# Reviewing a minibinder against a LUD domain protein

The target is a LUD domain-containing protein from the Terrabacteria group, and the sequence used may be just one domain of it. Its site combines an exposed β-strand edge, a neighbouring helix, a hydrophobic patch between them and acidic residues around the rim. Structures and binding outcomes alike are computed here, with nothing measured.

Target sequence: MNDVHDQFTAAAELAGSRVHRLPGWTEVAELALDLATDGHVVVGPTLAGTHKAFADALGNRVRVPVSGSPAEVADAPVGVMHCPLAVVETGSTLVSEHMLGDRLVSMLSRTLLQIVASSALVASLDDVGEWLSAQQGAGYWALVTGPSRTADIERSLTIGVQGPQENHVILLEGT

Starting 71-residue binder: MKKYSFLKIIIKNILGKGTNLVLRSPIYKQRIKKKVDSITEEEFREIAREAGLDPDDPEVVELKKQLVKEF

Predicted complex (target, then binder):
């Protein structure tokens, strides 16, 4: 019987994502810097605010979009966001877009790294519905399933890219 | 009921009465349509009630048709 991490990985890879299992935020920073080569790493403002040590580990390569201008994200090869949930049945991740900078990172990054605790996998979209119903106040959320161009092969292929060209999901084992 | 918790979020979002949820994949279109096609009128009315909506509100009555048409 496959464990839930293997099941999520299979679904996410089928949708076109790459999945990494990493032990901690240091390894996430190393991966992000490696994927960015000599460019910047754009970090969603929610993640930067809640995980300061991660942003610090990126040093002078980090950018956090604060103005809401797409230009803050458009030239960076890698964006990083935290996801409160991942969904086994679809290989999807839930991201917060409450802040405009988070929305820009999730929509406009060429390569997006989505960080989810390995303990935050849920089985179904109805689990997401329950989770969202429990959140206080109005929110702004997105469900992301694979890279935009790979996951959207239908008769509407002429619509411009809406989301990352490469999608990576990082299952964070804890520290 | 958990079985329809995602659909409840979707219908509230369409009516502007709940949290905003953006779906970035065509897979959700197919899954929502499947769910809507599989439920009876009475089940839809119960889902609406559980979402805090009046199932006899004209906006809610039209919602099932919109879901089928949109998806």

The binder's strand, Asn20 to Leu23, pairs with the target around Trp141 and Leu143. Its first helix lies against target Leu125 to Leu132, and its second reaches target Glu89 and Thr90. Substitutions always refer to the binder, and each design is compared with the running best, initially this starting sequence.

## 1. F6Y and R24Q

This design is predicted to bind far more weakly, and no reliable pose emerges. Binder Phe6 originally packs against target Leu125, Asp126 and Leu143, where an added hydroxyl may fit poorly. Glutamine also cannot reproduce Arg24's salt bridge to target Glu97. The two effects cannot be separated.

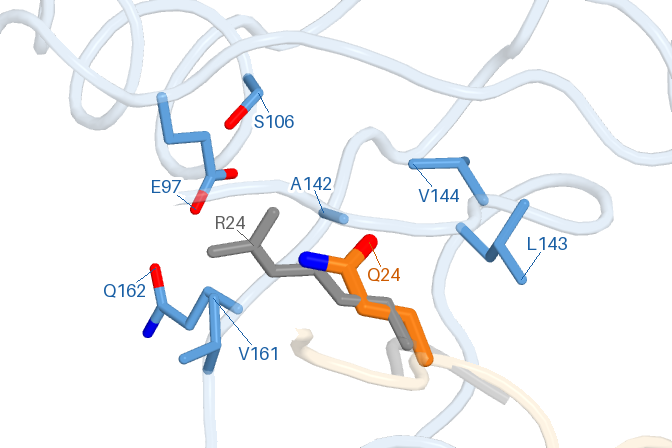
R24Q near target Glu97, Ser106 and Leu143, with the old side chain gray, the new one orange and target residues blue. Only one of the repeated predictions is pictured each time, with dashes for its possible hydrogen bonds; the text follows the consensus of the predictions, so the two can differ.

## 2. Y4F, S5P and L21N

A large predicted loss follows, with no dependable placement of the binder. Tyr4 only grazes the target, but proline removes Ser5's hydroxyl, which bonds to target Glu130. Asparagine puts a polar amide where Leu21 nestles among target Leu132, Trp141, Ala142 and Leu143, a plausible cost.

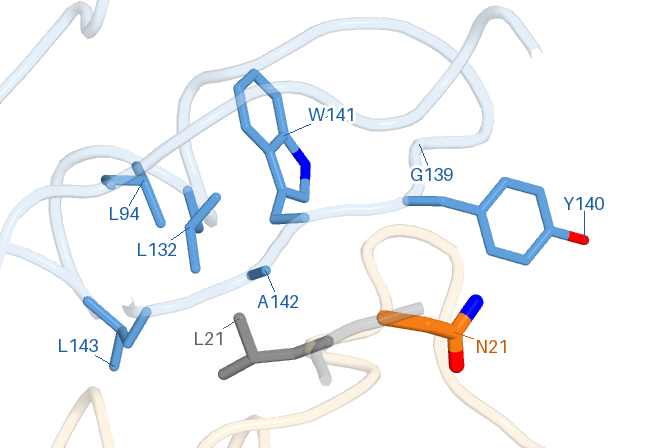
L21N beside target Leu132, Trp141, Ala142 and Leu143.

## 3. R24H and R31G

The pair is predicted to bind more weakly. Binder His24 keeps the backbone bond to target Leu143 and packs against Val144 and Val161, but loses arginine's links to Glu97 and Ser106. Gly31 gives up the salt bridge to target Glu89 and the packing on Thr90, and glycine may also loosen the binder's helix.

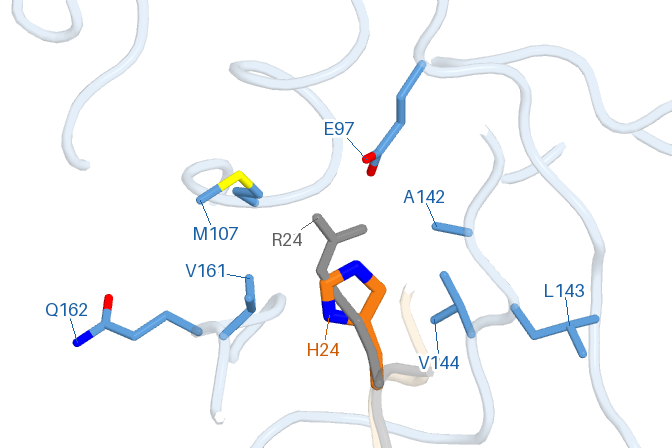
R24H with target Glu97, Leu143, Val144 and Val161.

## 4. Y28F and R31Y

These substitutions bring a predicted gain. Binder Phe28 loses tyrosine's hydrogen bonds to target Ser92 and Thr145, while packing against Leu125, Leu143 and Thr145. Tyr31 trades the salt bridge to target Glu89 for contact with Leu125. Covering this hydrophobic patch may be worth more than the polar bonds, though neither substitution is tested alone. Both are carried forward in the new running best.

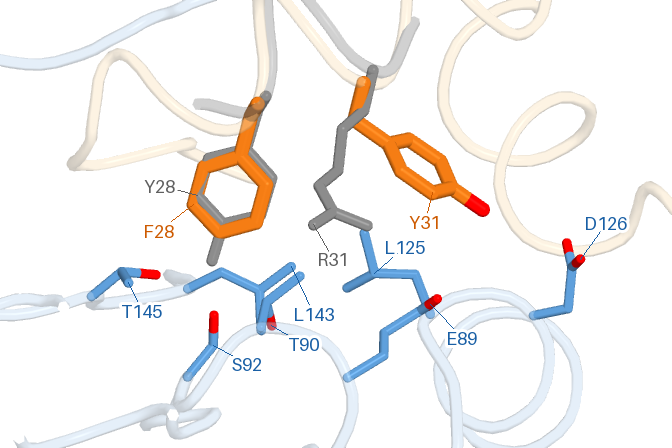
Y28F and R31Y among target Glu89, Ser92, Leu125, Leu143 and Thr145.

## 5. F6R and N20A

Predicted binding is much weaker, and the complex cannot be modelled with confidence. Arginine brings a charge to where binder Phe6 meets target Leu125 and Leu143. Asn20 hydrogen-bonds to target Gly139 and Trp141 through its backbone, which alanine could also do, so F6R is the likelier cause.

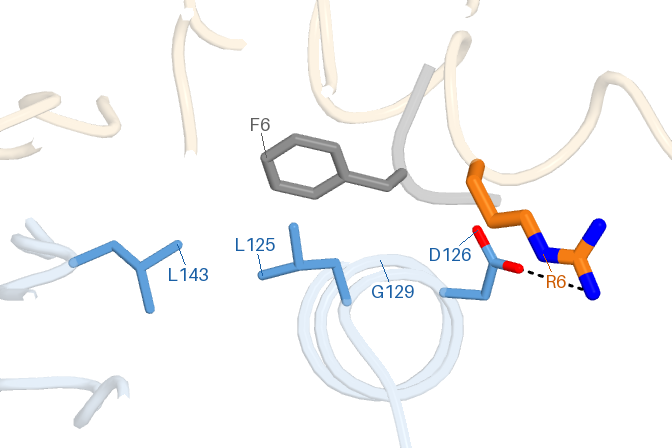
F6R near target Leu125, Asp126 and Leu143.

## 6. S5N and L7R

The result is a large predicted loss without a trustworthy pose. Binder Ser5 sits close against target Asp126, Gly129 and Glu130, and asparagine may be too bulky there. Leu7 hardly reaches the target, so any harm from arginine might act through the binder's own fold.

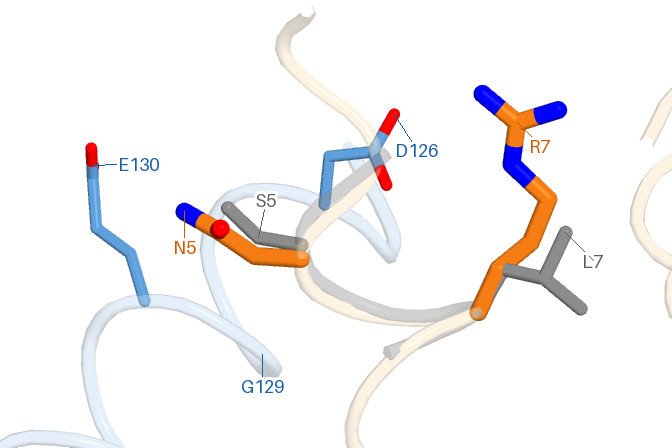
S5N and L7R by target Asp126, Gly129 and Glu130.

## 7. T19W, L23W and Y31M

This design is predicted to bind far more weakly, and its pose shifts. Binder Trp19 packs against target Leu132, Gly139 and Trp141 but lacks threonine's hydrogen bonds. Trp23 loses Leu23's packing on target Leu143 and Ile159 and its backbone bonds to Thr158 and Gly160. Met31 touches target Thr90 instead of Leu125. Binder Leu21 also loses some packing, suggesting that the bulky rings unseat the strand.

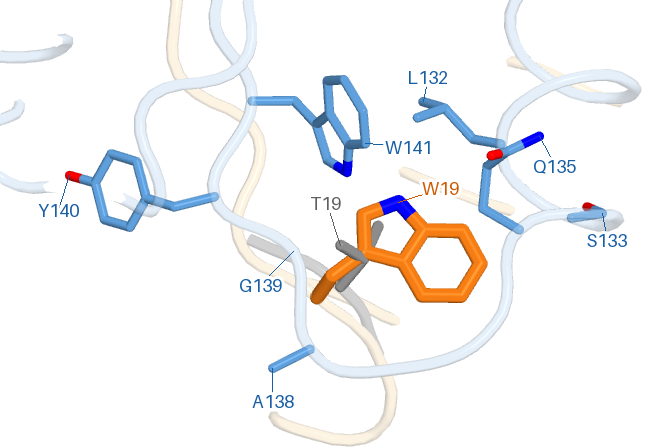
T19W beside target Leu132, Gly139 and Trp141.

## 8. K2N and N13Q

Predicted binding is essentially unchanged, so the running best stands. Binder Asn2 forms a backbone hydrogen bond with target Glu130, which lysine rested against. Gln13 drops a marginal contact with target Thr158. Both positions appear peripheral.

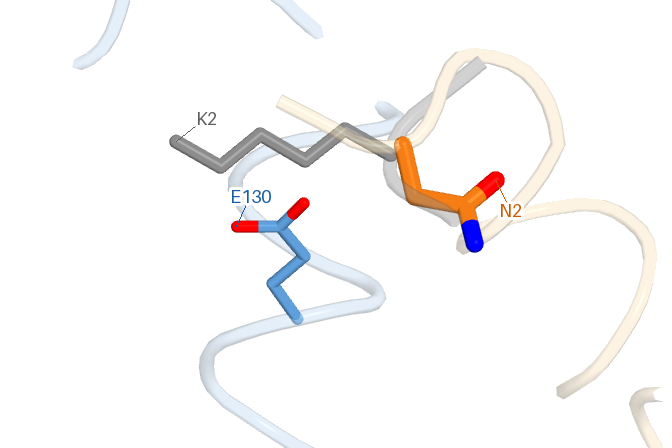
K2N next to target Glu130.

## 9. F6A, N20L and V22M

Together these give a large predicted loss. Binder Leu20 and Met22 preserve their predecessors' strand pairing and packing. Ala6 still touches target Leu125 and Asp126 but no longer reaches Leu143, so a gap left by the ring is a reasonable suspect. Binder Thr19 also loses its hydrogen bonds to target Gly139 and Trp141.

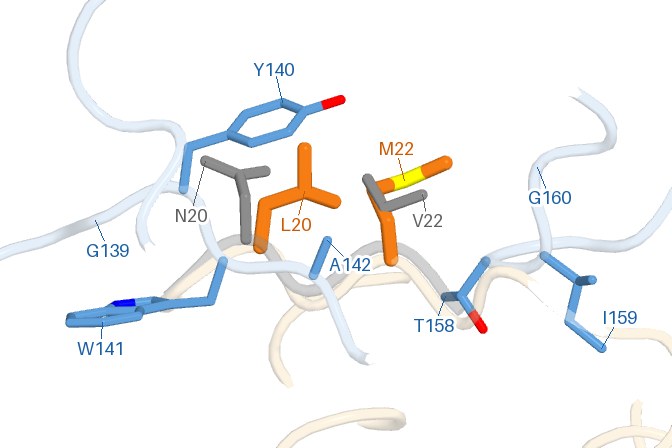
V22M and N20L along target Tyr140, Trp141, Ala142 and Thr158.

## 10. T19I, N20P and Y31L

The design is predicted to bind about as tightly as the running best and is not kept. Binder Ile19 exchanges hydrogen bonds for packing on target Leu132, Gly137 and Trp141. Pro20, lacking an amide hydrogen, loses the bond to target Gly139 but keeps that to Trp141. Leu31 only brushes target Thr90 and Leu125. The added packing may offset these losses.

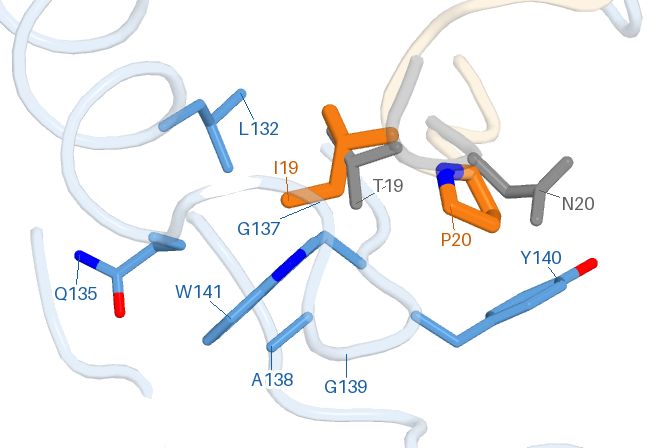
T19I and N20P near target Leu132, Gly139, Tyr140 and Trp141.

## 11. I10V, V22Q and R24H

There is no clear predicted gain or loss, and the running best stays. Binder Val10 sheds a faint contact with target Leu157. Gln22 and His24 retain their backbone pairing, although His24 lacks the bonds to target Glu97 and Ser106. Arginine thus seems dispensable here, which hints that R31G contributed to the loss in design 3.

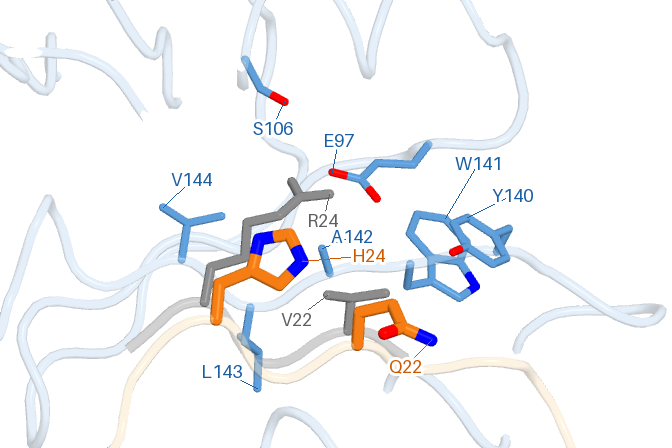
R24H and V22Q with target Glu97, Ser106, Trp141 and Leu143.

## 12. S25I and F28L

This pair is predicted to bind much more weakly. Binder Ile25 extends serine's contact with target Thr145 to Pro147 and Ser148. Leu28 still meets target Leu125 and Leu143 but swaps Thr145 for Thr90, while binder Tyr31 leaves Leu125. Leucine may fill the patch less well than a ring, or isoleucine may disturb the loop.

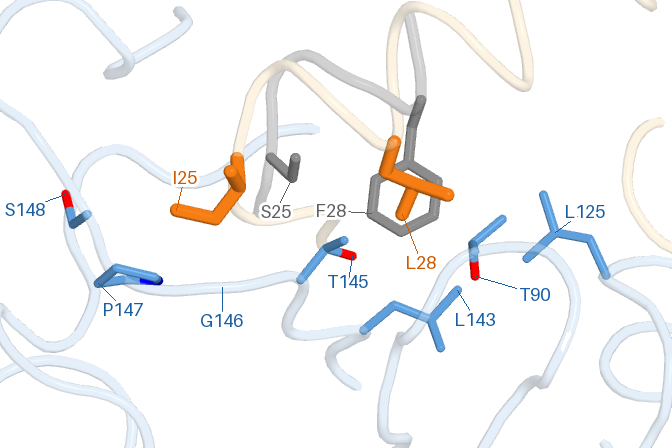
F28L and S25I among target Leu125, Leu143, Thr145 and Pro147.

## 13. I9R, N13D and E70S

A predicted loss results. Binder Ile9 packs against target Gly129 and Leu132, whereas Arg9 keeps only Leu132, and binder Thr19 loses its hold on Trp141. Positions 13 and 70 have little target contact before or after, pointing toward the charge at position 9.

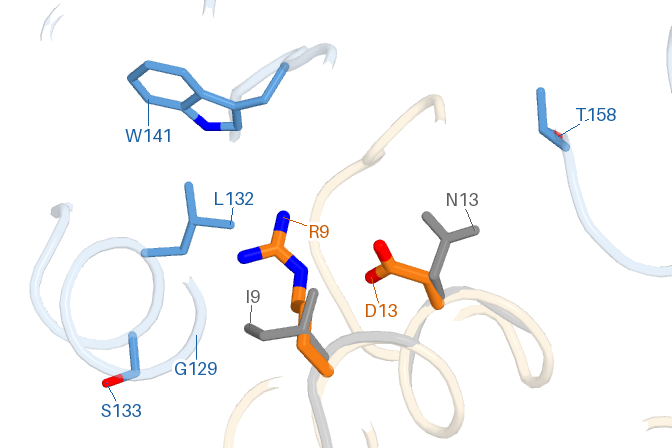
I9R and N13D near target Gly129, Leu132 and Thr158.

## 14. L23S and K29H

Predicted binding weakens sharply. Binder Ser23 still touches target Ile159 but loses Leu143 and the backbone bonds to Thr158 and Gly160. His29 forfeits lysine's salt bridge to target Glu154. As in design 7, replacing Leu23 accompanies a large loss, though again alongside other changes.

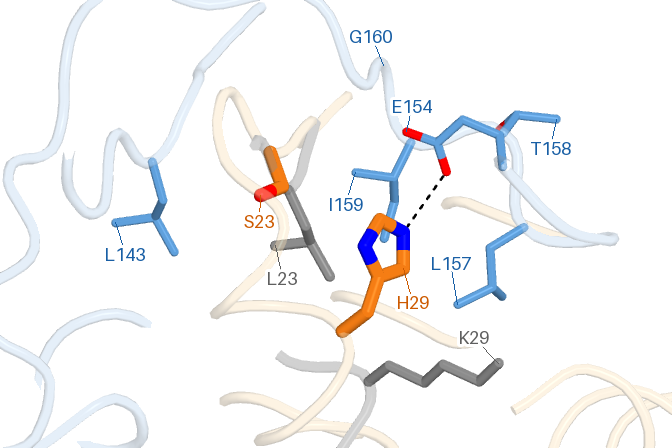
L23S and K29H with target Leu143, Glu154 and Ile159.

## 15. I9D and I14M

The design is predicted to bind far more weakly. Binder Asp9 scarcely reaches target Gly129 and Leu132, and Met14 gives up isoleucine's packing on target Leu157. That Leu157 contact also disappears in designs 8 and 11 without a predicted penalty, so a charge on this nonpolar stretch of target helix is the better explanation.

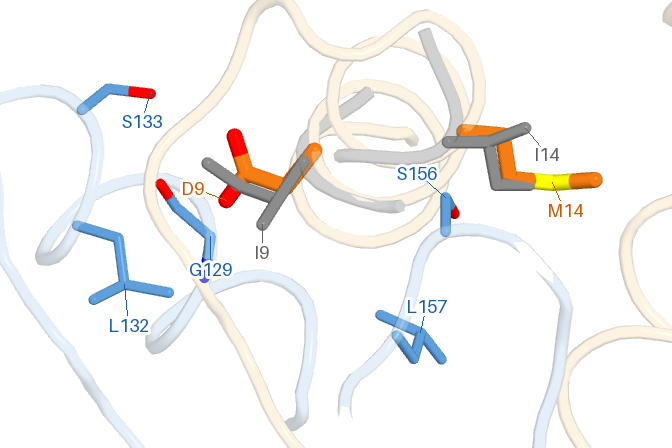
I9D and I14M by target Gly129, Leu132 and Leu157.

## 16. K3R, L15M and K35E

This combination is predicted to bind more tightly and becomes the running best. The substituted residues' contacts do not explain why. Binder Arg3 remains marginal, Met15 has no consistent target contact, and Glu35 replaces a salt bridge to target Asp126 with a like charge nearby. Elsewhere, binder Tyr4 gains a backbone hydrogen bond to Asp126 and Tyr31 bonds to the backbone of target Glu89, while Thr19 loses its hydrogen bonds. A subtle reseating may be responsible.

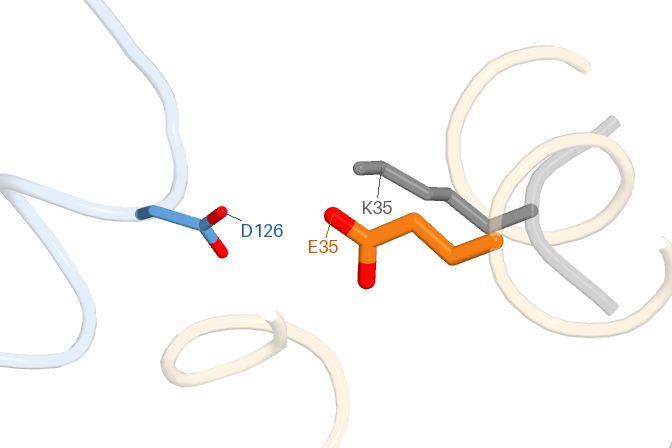
K35E next to target Asp126.

## What this target wants

The overall best is design 16, carrying K3R, L15M, Y28F, R31Y and K35E. It has a confidently modelled interface and is predicted to bind far more tightly than the start.

Final binder sequence: MKRYSFLKIIIKNIMGKGTNLVLRSPIFKQYIKKEVDSITEEEFREIAREAGLDPDDPEVVELKKQLVKEF

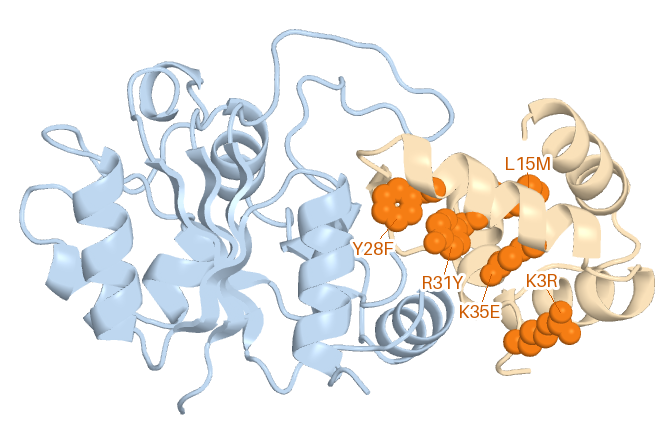
The final complex, with the target pale blue, the binder pale orange and side chains that differ from the start as orange spheres.

Because every design combines substitutions, preferences at single positions are inferences. The predictions favor a strand paired with target Trp141 and Leu143, flanked by hydrophobic side chains. Binder Phe6 and Phe28 cover target Leu125 and Leu143, Leu21 and Leu23 pack beside the paired strands, and Ile9 meets Gly129 and Leu132. They also favor a small serine at position 5, against the target helix, and tyrosine at 31, although leucine is tolerated there in one combination.

Binder positions 20, 22 and 24 appear more flexible in side chain, provided the central backbone pairing survives, and position 19 accepts threonine or isoleucine. Salt bridges to target Glu89, Glu97 and Asp126 can each be given up in some design without a predicted loss. The predictions argue against charges at binder positions 6 and 9, polar residues at 21 and 23, smaller side chains at 6 and 28, and crowding the strand with tryptophan.